# Mutating an antibody against a GNAT acetyltransferase

The target is a GNAT-family acetyltransferase from Hyphomicrobiales. The binder, an antibody Fv, faces a patch of its helices, loops and strands.

Target sequence: MNFAITEIEGEADDFAASLNAMLDAAALELDKPFIETPLHLRADAGDGALIGGLAACTMQGWLFVRYLVVAEGRRGSGLGRAMMLRAEEIARDRGLVGVYLDTFDFQAPRFYASMGYIECGRLPAAGGAPQRIWFAKTFQTSE

Starting antibody: VH: DVQLQESGPGLVKPSQSLSLTCSVTGYSITSPNLWSWIRQFPGNKLEWMGYISMNGNTLFNPSLKSRFSITRDTSKNQFFLKLNSVTTEDTATYYCTRENGDLLAIDFWGQGTSVTVSS VL: DIQLTQTTSSLSASLGDRVTISCRASQDVNKYLNWYQQKPDGTVKLLIYYASSLHSGVPSRFTASGSGRDYSLAISNLEQEDIATYFCQQELTSYPTFGGGTKLEIK

Predicted complex (target, then binder):
């Protein structure tokens, strides 16, 4: 059993894409294809300035929220809550089972808790490194 | 006109359980926000004890270990504290609170209820 | 565990004065720092959230500033009703913590 393990220097985008294609093929063989549909929301002020946004995609029956940003001067306005509620509405309409995301322990995770998200995992505390925290919310509607 | 009001016994014997009720008016505890218990020891030190969320999910201060729980009755718009195996070190004023998730701050506090743990 | 230190536990001032109350965090809290007022009868209310934002209904003579680990609350034109204990509180992490409080007395 001869093999070699080599570090590839740089971004190596083509190599990473080839690995992703291999995983996609394996998932398809299991009848679990990776089909990602984007969901992006932007929030604009009356003058058209971007004041917040949410970037998400579908992920195996879930909505994965990749980014949520509220402009510095718009904190406390309800904008973050409004974007999450809108994303949840769209996820329900698409027949998704819930929403999940991750954030670091220094990114005010209690915001997601206040919206009924449950911490479902976190990195262990180690050497002063920040802990990434995973949150999820399932939809319990009969419709 | 959100209001929170604590109620329960002011005196509890050591090794027994402390139970308190928070009655909420003017806002549903099933709406977005966190509903917390905070206590203040003699000497003014404040300690966040834990929350119950709009969906009934809880998170507790690790310092309380497994002694502490929060439950609720959504039909009465109330949430509850239970602290088991109390000692004199649990003597404090207990507050129930609402944390506004958009502010990331406690925007409503109850009046506080004094609890003494003594023989 | 983020510790908040209010080194001044008690402070005396005259009506009309300006006072400043300090809060130092054991690590950077990225402006997730709040201020509360506790009256002598035990009632508590929010003054400031997110380091410097004035909560609705709070008089404009309350101001606050800070970033990183260092935060302060300032009260201008002190009035009798400002007799209280003032607490800072961090909201950065899943487990909020409070400063030890600064008691303000007016002479």
């Amino acid at each position: 059993m001869n093999f070699a393990i080599t570090e590839i220097e740089g971004e190596a985008d083509d190599f990473a894409a080839s690995l992703n294609a291999m995983l996609d093929a394996a998932a398809l063989e299991l009848d679990k294809p990776f089909i990602e549909t984007p969901l992006h929301l932007r929030a604009d002020a009356g003058d058209g300035a971007l004041i917040g946004g949410l970037a998400a995609c579908t992920m195996q029956g879930w909505l994965f929220v990749r980014y949520l940003v509220v402009a510095e001067g718009r904190r406390g306005s309800g904008l973050g809550r409004a974007m999450m509620l809108r994303a949840e509405e769209i996820a329900r309409d698409r027949g998704l089972v819930g929403v999940y995301l991750d954030t670091f322990d220094f990114q005010a995770p209690r915001f997601y808790a206040s919206m009924g998200y449950i911490e479902c995992g976190r990195l262990p505390a180690a050497g002063g490194a920040p802990q990434r925290i995973w949150f999820a919310k399932t939809f319990q509607t009969s419709e | 006109d959100v209001q929170l009001q604590e109620s329960g016994p002011g005196l509890v014997k050591p090794s027994q359980s402390l139970s308190l009720t928070c009655s909420v008016t003017g806002y549903s505890i099933t709406s977005p926000n966190l509903w917390s218990w905070i206590r203040q020891f003699p000497g003014n030190k404040l300690e966040w004890m834990g929350y119950i969320s709009m969906n009934g999910n809880t998170l507790f201060n690790p310092s309380l270990k497994s002694r502490f729980s929060i439950t609720r009755d959504t039909s009465k718009n109330q949430f509850f504290l239970k602290l088991n195996s109390v000692t004199t070190e649990d003597t404090a004023t207990y507050y129930c609170t609402r944390e506004n998730g958009d502010l990331l701050a406690i925007d409503f506090w109850g009046q506080g209820t004094s609890v003494t743990v003594s023989s | 565990d983020i510790q908040l230190t209010q080194t001044t536990s008690s402070l005396s001032a005259s009506l009309g004065d300006r006072v400043t109350i300090s809060c130092r965090a054991s690590q950077d809290v990225n402006k997730y720092l709040n201020w509360y007022q506790q009256k002598p009868d035990g009632t508590v209310k929010l003054l400031i959230y997110y380091a410097s934002s004035l909560h609705s209904g709070v008089p404009s003579r309350f101001t606050a500033s800070g970033s990183g680990r260092d935060y302060s609350l300032a009260i201008s034109n002190l009035e009798q009703e400002d007799i209280a204990t003032y607490f800072c509180q961090q909201e950065l992490t899943s487990y909020p913590t409070f400063g030890g409080g600064t008691k303000l007395e007016i002479k």

The site runs from Glu72 to Arg81 and from Asp105 into the strand beyond Gly116. Numbering is sequential along each chain, not by an antibody scheme. Antibody residues are marked heavy-chain or light-chain, and unmarked residues are the target's.

Every structure and outcome here is computed rather than measured. Each design is compared with the incumbent, the best so far, beginning with the starting antibody.

## 1. Heavy-chain 33, 34 and 54

Is it an upgrade to put tyrosine in place of heavy-chain Asn33, glutamate in place of Leu34 and aspartate in place of Met54 on that chain? The asparagine hydrogen-bonds to Arg81 and the Ser114 backbone, the leucine lies against Arg110, Ala113 and Ser114, and the methionine against Met115 and Gly116.

No, it is predicted to be a large downgrade. No reliable binding pose emerges. Burying acids where hydrophobic side chains sat may be costly, but no mutation can be singled out.

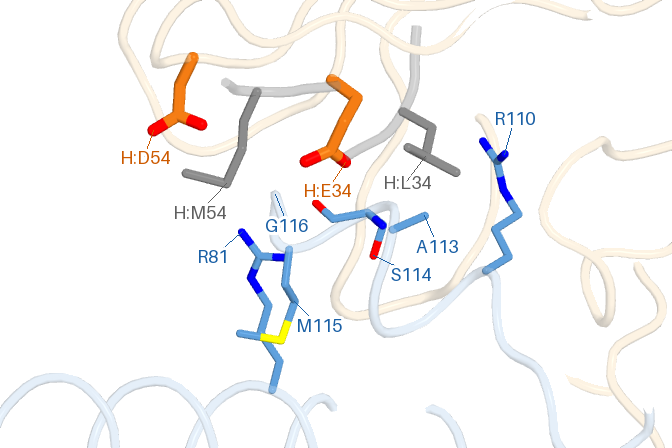
Heavy-chain Leu34 to glutamate and Met54 to aspartate near Arg110 and Ala113 to Gly116, with old side chains gray, new ones orange and target residues blue. Here and below, any dashes link polar atoms that lie close in one sampled model; some don't hold up in repeat predictions, and the text doesn't count them.

## 2. Heavy-chain 34

Which is predicted to bind more tightly, the incumbent or a design with phenylalanine in place of heavy-chain Leu34? This CDR-H1 leucine rests on Arg110, Ala113 and Ser114.

The prediction favors the incumbent. The ring meets the same residues, but heavy-chain Tyr51 leaves Ala113 and light-chain Tyr50 leaves Glu72. Although heavy-chain Asp102 gains a hydrogen bond to the Gly76 backbone, the extra bulk probably disturbs the wider fit.

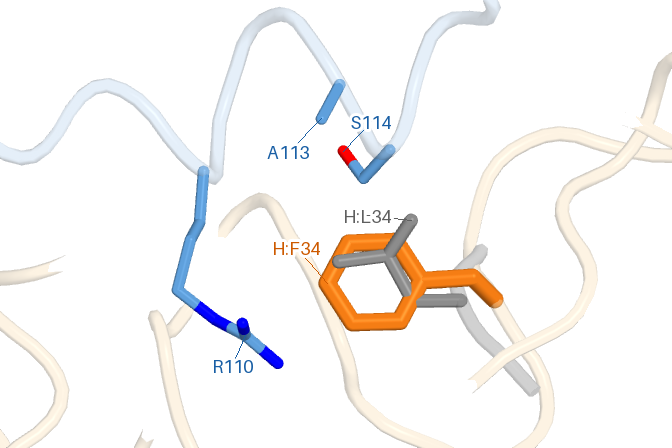
Heavy-chain Leu34 to phenylalanine, with Arg110, Ala113 and Ser114.

## 3. Heavy-chain 51 and 102, light-chain 91

Would I regret ordering isoleucine in place of heavy-chain Tyr51, valine in place of heavy-chain Asp102 and aspartate in place of light-chain Glu91? The tyrosine contacts Arg110 and Ala113, the existing aspartate contacts Gly78 and Arg81, and the glutamate forms a salt bridge with Arg110.

Not really; predicted binding is about unchanged, and the incumbent stays. Isoleucine only grazes Arg110, valine covers Gly76, Gly78 and Arg81, and the shorter acid keeps the salt bridge. Gains and losses may cancel.

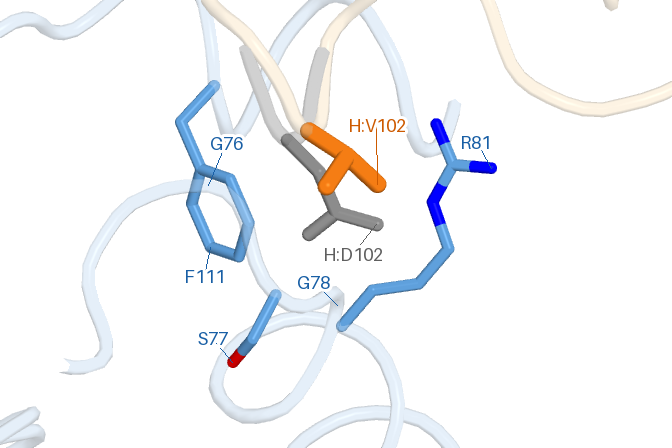
Heavy-chain Asp102 to valine, with Gly76, Gly78 and Arg81.

## 4. Heavy-chain 34

Is serine in place of heavy-chain Leu34, the residue against Arg110, Ala113 and Ser114, an upgrade?

No, a predicted downgrade. Serine loses Arg110 and scarcely reaches the others. Since phenylalanine also fares worse, this spot seems to suit a medium-sized hydrophobic side chain.

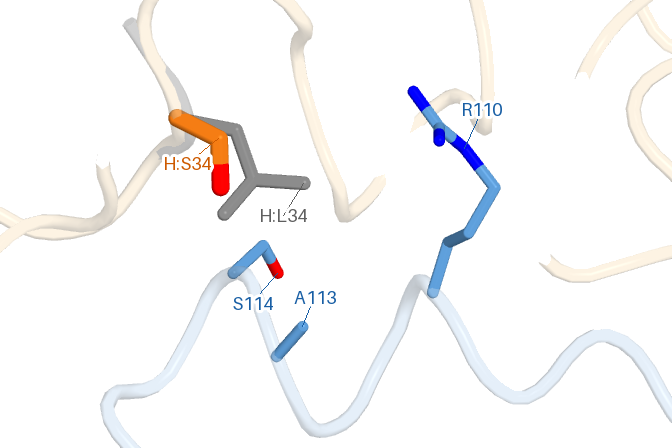
Heavy-chain Leu34 to serine, with Arg110, Ala113 and Ser114.

## 5. Heavy-chain 33

Compare histidine in place of heavy-chain Asn33 with the incumbent: which is expected to hold the target more tightly? The asparagine hydrogen-bonds to Arg81 and, backbone to backbone, to Ser114.

The histidine design is predicted to, and it becomes the incumbent. The Ser114 bond survives, while the Arg81 bond disappears, as does the contact of heavy-chain Tyr51 with Ala113. These changes do not explain the gain.

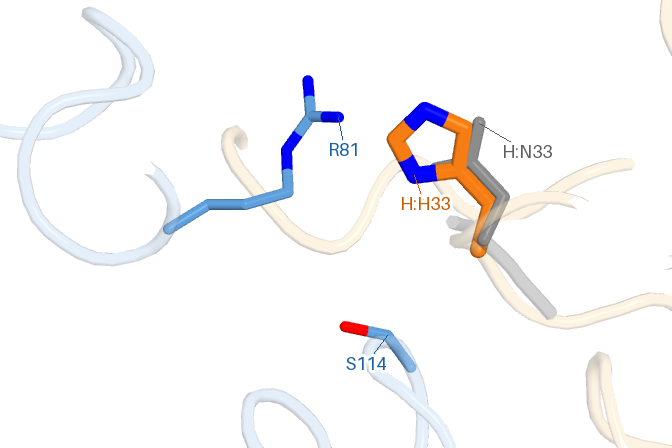
Heavy-chain Asn33 to histidine, with Arg81 and Ser114.

## 6. Light-chain 50

Is valine in place of light-chain Tyr50 something I'd regret ordering? In the incumbent, this CDR-L2 tyrosine lies against Glu72 and Arg75 and hydrogen-bonds to both.

Not really; modelled binding stays about level, so tyrosine remains. Valine keeps only the packing against Arg75. Light-chain Tyr32 loses its bond to Arg75, and heavy-chain Leu104 comes off Arg110. Neighbours may compensate, as light-chain Asn30 bonds to Arg75 and light-chain Lys31 settles against Glu72.

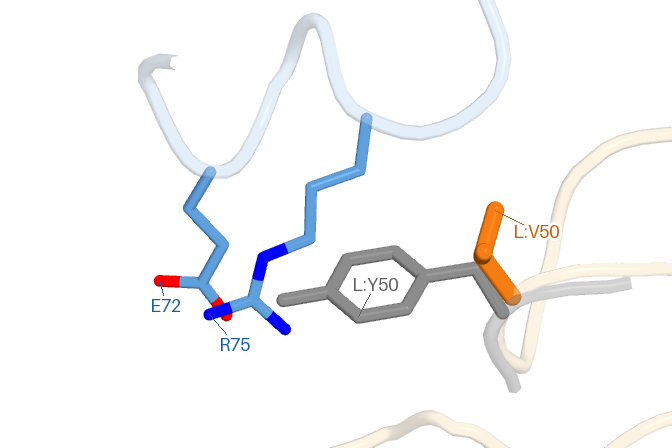
Light-chain Tyr50 to valine, with Glu72 and Arg75.

## 7. Heavy-chain 102

Is serine in place of heavy-chain Asp102 an upgrade? This CDR-H3 aspartate rests on Gly78 and Arg81, and in the incumbent it forms a salt bridge with the arginine.

No, it is computed to be a downgrade. Serine merely brushes Gly76, Gly78 and Arg81. Valine was tolerated alongside other mutations in design 3, so the trouble may be that serine offers neither charge pairing nor packing.

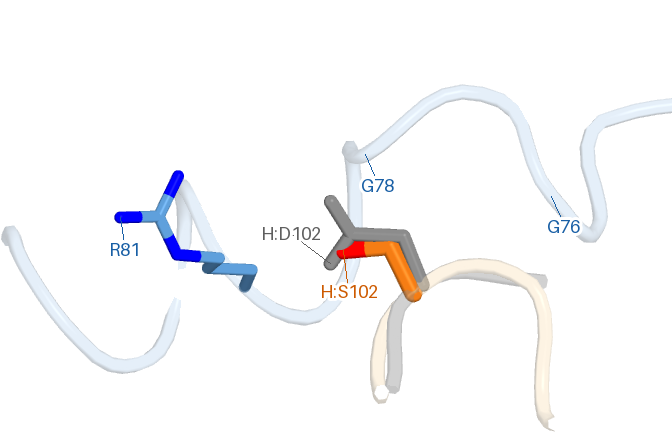
Heavy-chain Asp102 to serine, with Gly76, Gly78 and Arg81.

## 8. Heavy-chain 101, light-chain 94 and 96

Which is predicted to bind more tightly, the incumbent or a design with leucine in place of heavy-chain Gly101, arginine in place of light-chain Ser94 and aspartate in place of light-chain Pro96? The glycine lightly touches Phe111 and Ser114, the serine makes a backbone hydrogen bond to Arg110, and the proline leans on Arg110.

The incumbent, by a wide predicted margin. Leucine meets Arg81, Phe111, Ser114 and Met115, and aspartate pairs with Arg110. The new arginine pairs with Glu119 but sits near the like-charged Arg122. The pose shifts, with heavy-chain Leu103 leaving Gly76 and heavy-chain Leu104 leaving Arg110, so the new contacts may come at the expense of the overall fit.

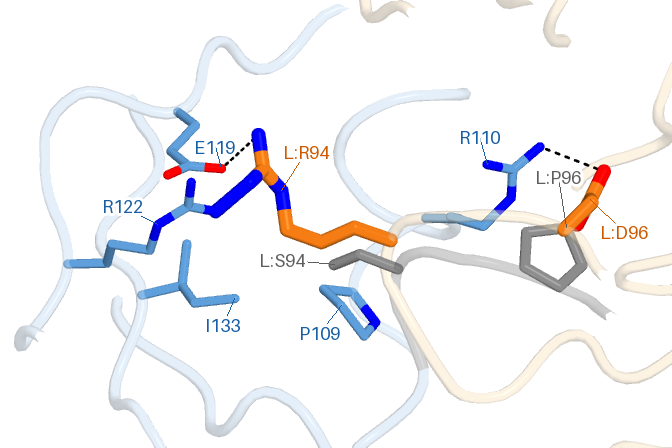
Light-chain Ser94 to arginine and Pro96 to aspartate, with Arg110, Glu119 and Arg122.

## 9. Heavy-chain 101

Would I regret ordering lysine in place of heavy-chain Gly101, which just grazes Phe111 and Ser114?

Probably; predicted binding gets much worse, and the antibody finds no dependable pose. A long, positive side chain likely has little room here and may be repelled by Arg81. The loop may also need glycine's backbone freedom.

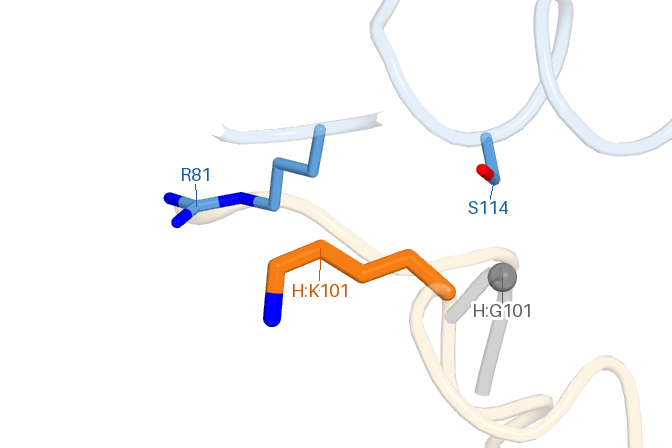
Heavy-chain Gly101 to lysine, with Arg81 and Ser114.

## 10. Heavy-chain 99, light-chain 94

Is aspartate in place of heavy-chain Glu99, with leucine in place of light-chain Ser94, an upgrade? Both original residues hold Arg110, the glutamate by a salt bridge and the serine by a backbone hydrogen bond.

Yes, a predicted upgrade, and both mutations carry forward. Those bonds persist, and leucine adds packing against Pro109 and Arg110, though heavy-chain Tyr51 comes away from Arg110. Covering the proline ring with a hydrophobic group plausibly helps, but neither mutation is tested alone.

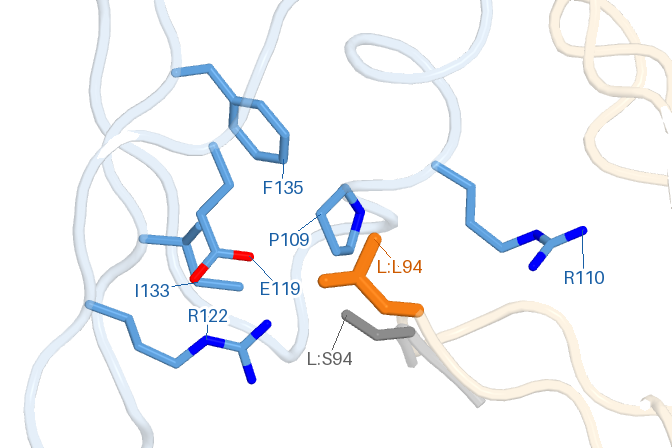
Light-chain Ser94 to leucine, with Pro109 and Arg110.

## 11. Heavy-chain 27, 33 and 101

Which is expected to bind more tightly, the incumbent or a design with tryptophan in place of heavy-chain Tyr27, phenylalanine in place of heavy-chain His33 and asparagine in place of heavy-chain Gly101? The tyrosine skims Arg81, the histidine bonds to the Ser114 backbone, and the glycine skims Phe111 and Ser114.

The incumbent is predicted to bind far more tightly. Tryptophan makes no lasting contact, phenylalanine keeps the backbone bond, and asparagine hydrogen-bonds to Arg81 and Ser114. As in design 8, heavy-chain Leu103 leaves Gly76 and heavy-chain Leu104 leaves Arg110. This suggests that replacing the glycine displaces CDR-H3, though the other mutations may contribute.

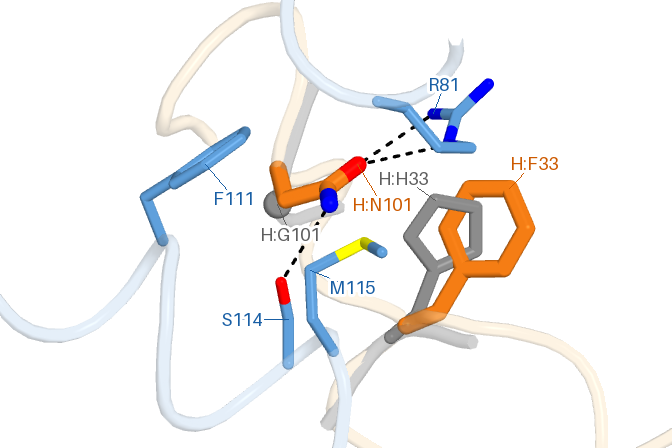
Heavy-chain Gly101 to asparagine and His33 to phenylalanine, with Arg81, Phe111 and Ser114.

## 12. Heavy-chain 55, light-chain 93 and 94

Would I regret ordering methionine in place of heavy-chain Asn55, lysine in place of light-chain Thr93 and arginine in place of light-chain Leu94? The asparagine bonds to the Gly116 backbone and touches Ile118. The threonine brushes Asp105, Pro109 and Arg110, and the leucine covers the last two.

Probably; binding is expected to weaken. Methionine touches Gly116 and Lys137 but loses the hydrogen bond. Lysine pairs with Asp105, while arginine pairs with Glu119, again close to Arg122. These salt bridges apparently fail to repay the lost packing on Pro109 and the broken pairing of light-chain Lys31 with Glu72.

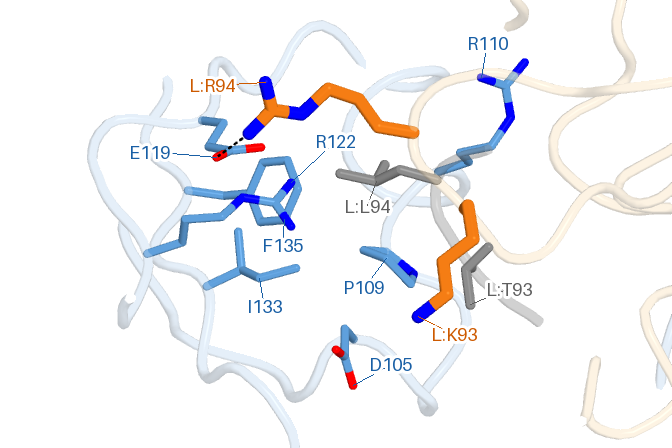
Light-chain Leu94 to arginine and Thr93 to lysine, with Asp105, Pro109, Glu119 and Arg122.

## 13. Heavy-chain 32 and 99, light-chain 91

Is it an upgrade to put glutamine in place of heavy-chain Pro32, tryptophan in place of heavy-chain Asp99 and aspartate in place of light-chain Glu91? The proline rests on Arg81, and both existing acids form salt bridges with Arg110.

No, the prediction is a downgrade. Glutamine hydrogen-bonds to Arg81, and the light-chain acid keeps its bridge. Tryptophan lies against Arg110, Phe111 and Ser114, while heavy-chain Leu104 and light-chain Leu94 lose hold of Arg110. Trading a charge partner for bulk is a plausible, though unisolated, cause.

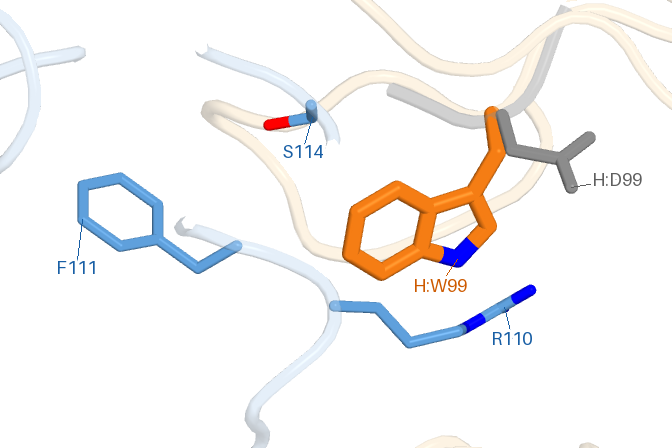
Heavy-chain Asp99 to tryptophan, with Arg110, Phe111 and Ser114.

## 14. Heavy-chain 53

Compare leucine in place of heavy-chain Ser53 with the incumbent: which is predicted to bind more tightly? This CDR-H2 serine makes only slight contact with Ala113.

The incumbent, by a large computed margin. Leucine reaches Gly116, and heavy-chain Tyr51 gains a bond to Arg110. However, heavy-chain Asn55 stops packing against Gly116, and light-chain Leu92 and Leu94 lose their backbone bonds to Ala108 and Arg110, respectively. The larger side chain may act as a wedge.

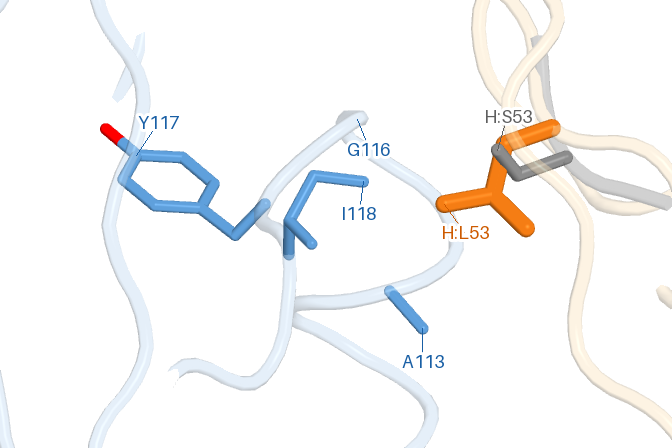
Heavy-chain Ser53 to leucine, with Ala113 and Gly116.

## 15. Heavy-chain 32 and 53, light-chain 92

Would I regret ordering phenylalanine in place of heavy-chain Pro32, threonine in place of heavy-chain Ser53 and serine in place of light-chain Leu92? The proline meets Arg81 and the existing serine grazes Ala113. The leucine rests on Phe106 and bonds backbone to backbone with Ala108.

No, predicted binding improves, and this becomes the incumbent. Phenylalanine spans Arg81 and Leu85, while threonine still only grazes Ala113. The new serine keeps the Ala108 bond and adds one to the Phe106 backbone. Wider packing and the added bond may both help, but their shares are unknown.

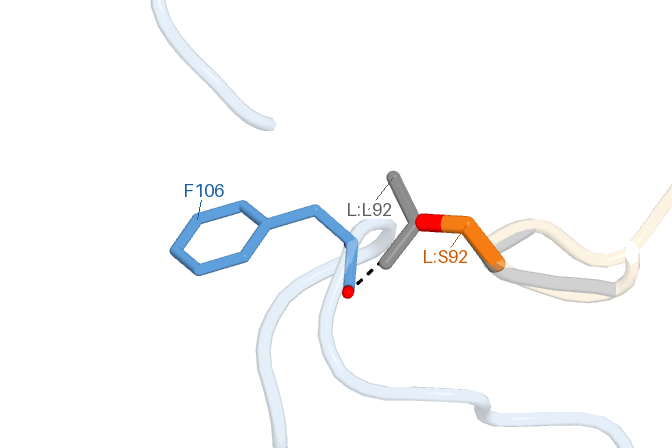
Light-chain Leu92 to serine, with Phe106.

## What does this target want from a binder?

Design 15 is the best overall, predicted to bind far better than the start, with a confidently modelled interface. It carries heavy-chain Phe32, His33, Thr53 and Asp99, and light-chain Ser92 and Leu94.

Final antibody: VH: DVQLQESGPGLVKPSQSLSLTCSVTGYSITSFHLWSWIRQFPGNKLEWMGYITMNGNTLFNPSLKSRFSITRDTSKNQFFLKLNSVTTEDTATYYCTRDNGDLLAIDFWGQGTSVTVSS VL: DIQLTQTTSSLSASLGDRVTISCRASQDVNKYLNWYQQKPDGTVKLLIYYASSLHSGVPSRFTASGSGRDYSLAISNLEQEDIATYFCQQESTLYPTFGGGTKLEIK

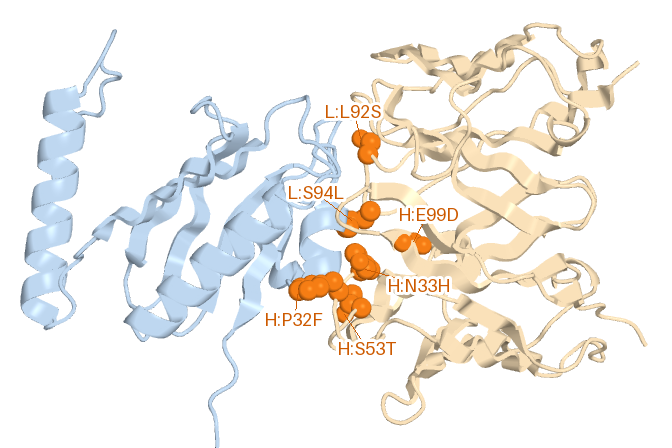
The final complex, with the target pale blue, the antibody pale orange and side chains that differ from the start as orange spheres.

The predictions favor surrounding Arg110, with acids at heavy-chain 99 and light-chain 91 and hydrophobic packing from heavy-chain Leu34 and Leu104 and light-chain Leu94 and Pro96. Backbone hydrogen bonds from heavy-chain 33 to Ser114, light-chain 92 to Ala108 and light-chain 94 to Arg110 persist in the best design.

Near Arg81, the predictions favor histidine at heavy-chain 33 and a side chain at heavy-chain 102 that can pair or pack. Phenylalanine at heavy-chain 32, serine at light-chain 92 and leucine at light-chain 94 look suitable, though each is supported only in combination. Light-chain 50 appears more forgiving.

They disfavor replacing heavy-chain Gly101, going much larger than serine or threonine at heavy-chain 53, and either shrinking or enlarging heavy-chain Leu34. Arginine at light-chain 94, beside Arg122, also appears only in designs predicted to be weaker. On this surface, preserving the modelled fit seems to matter more than adding contacts.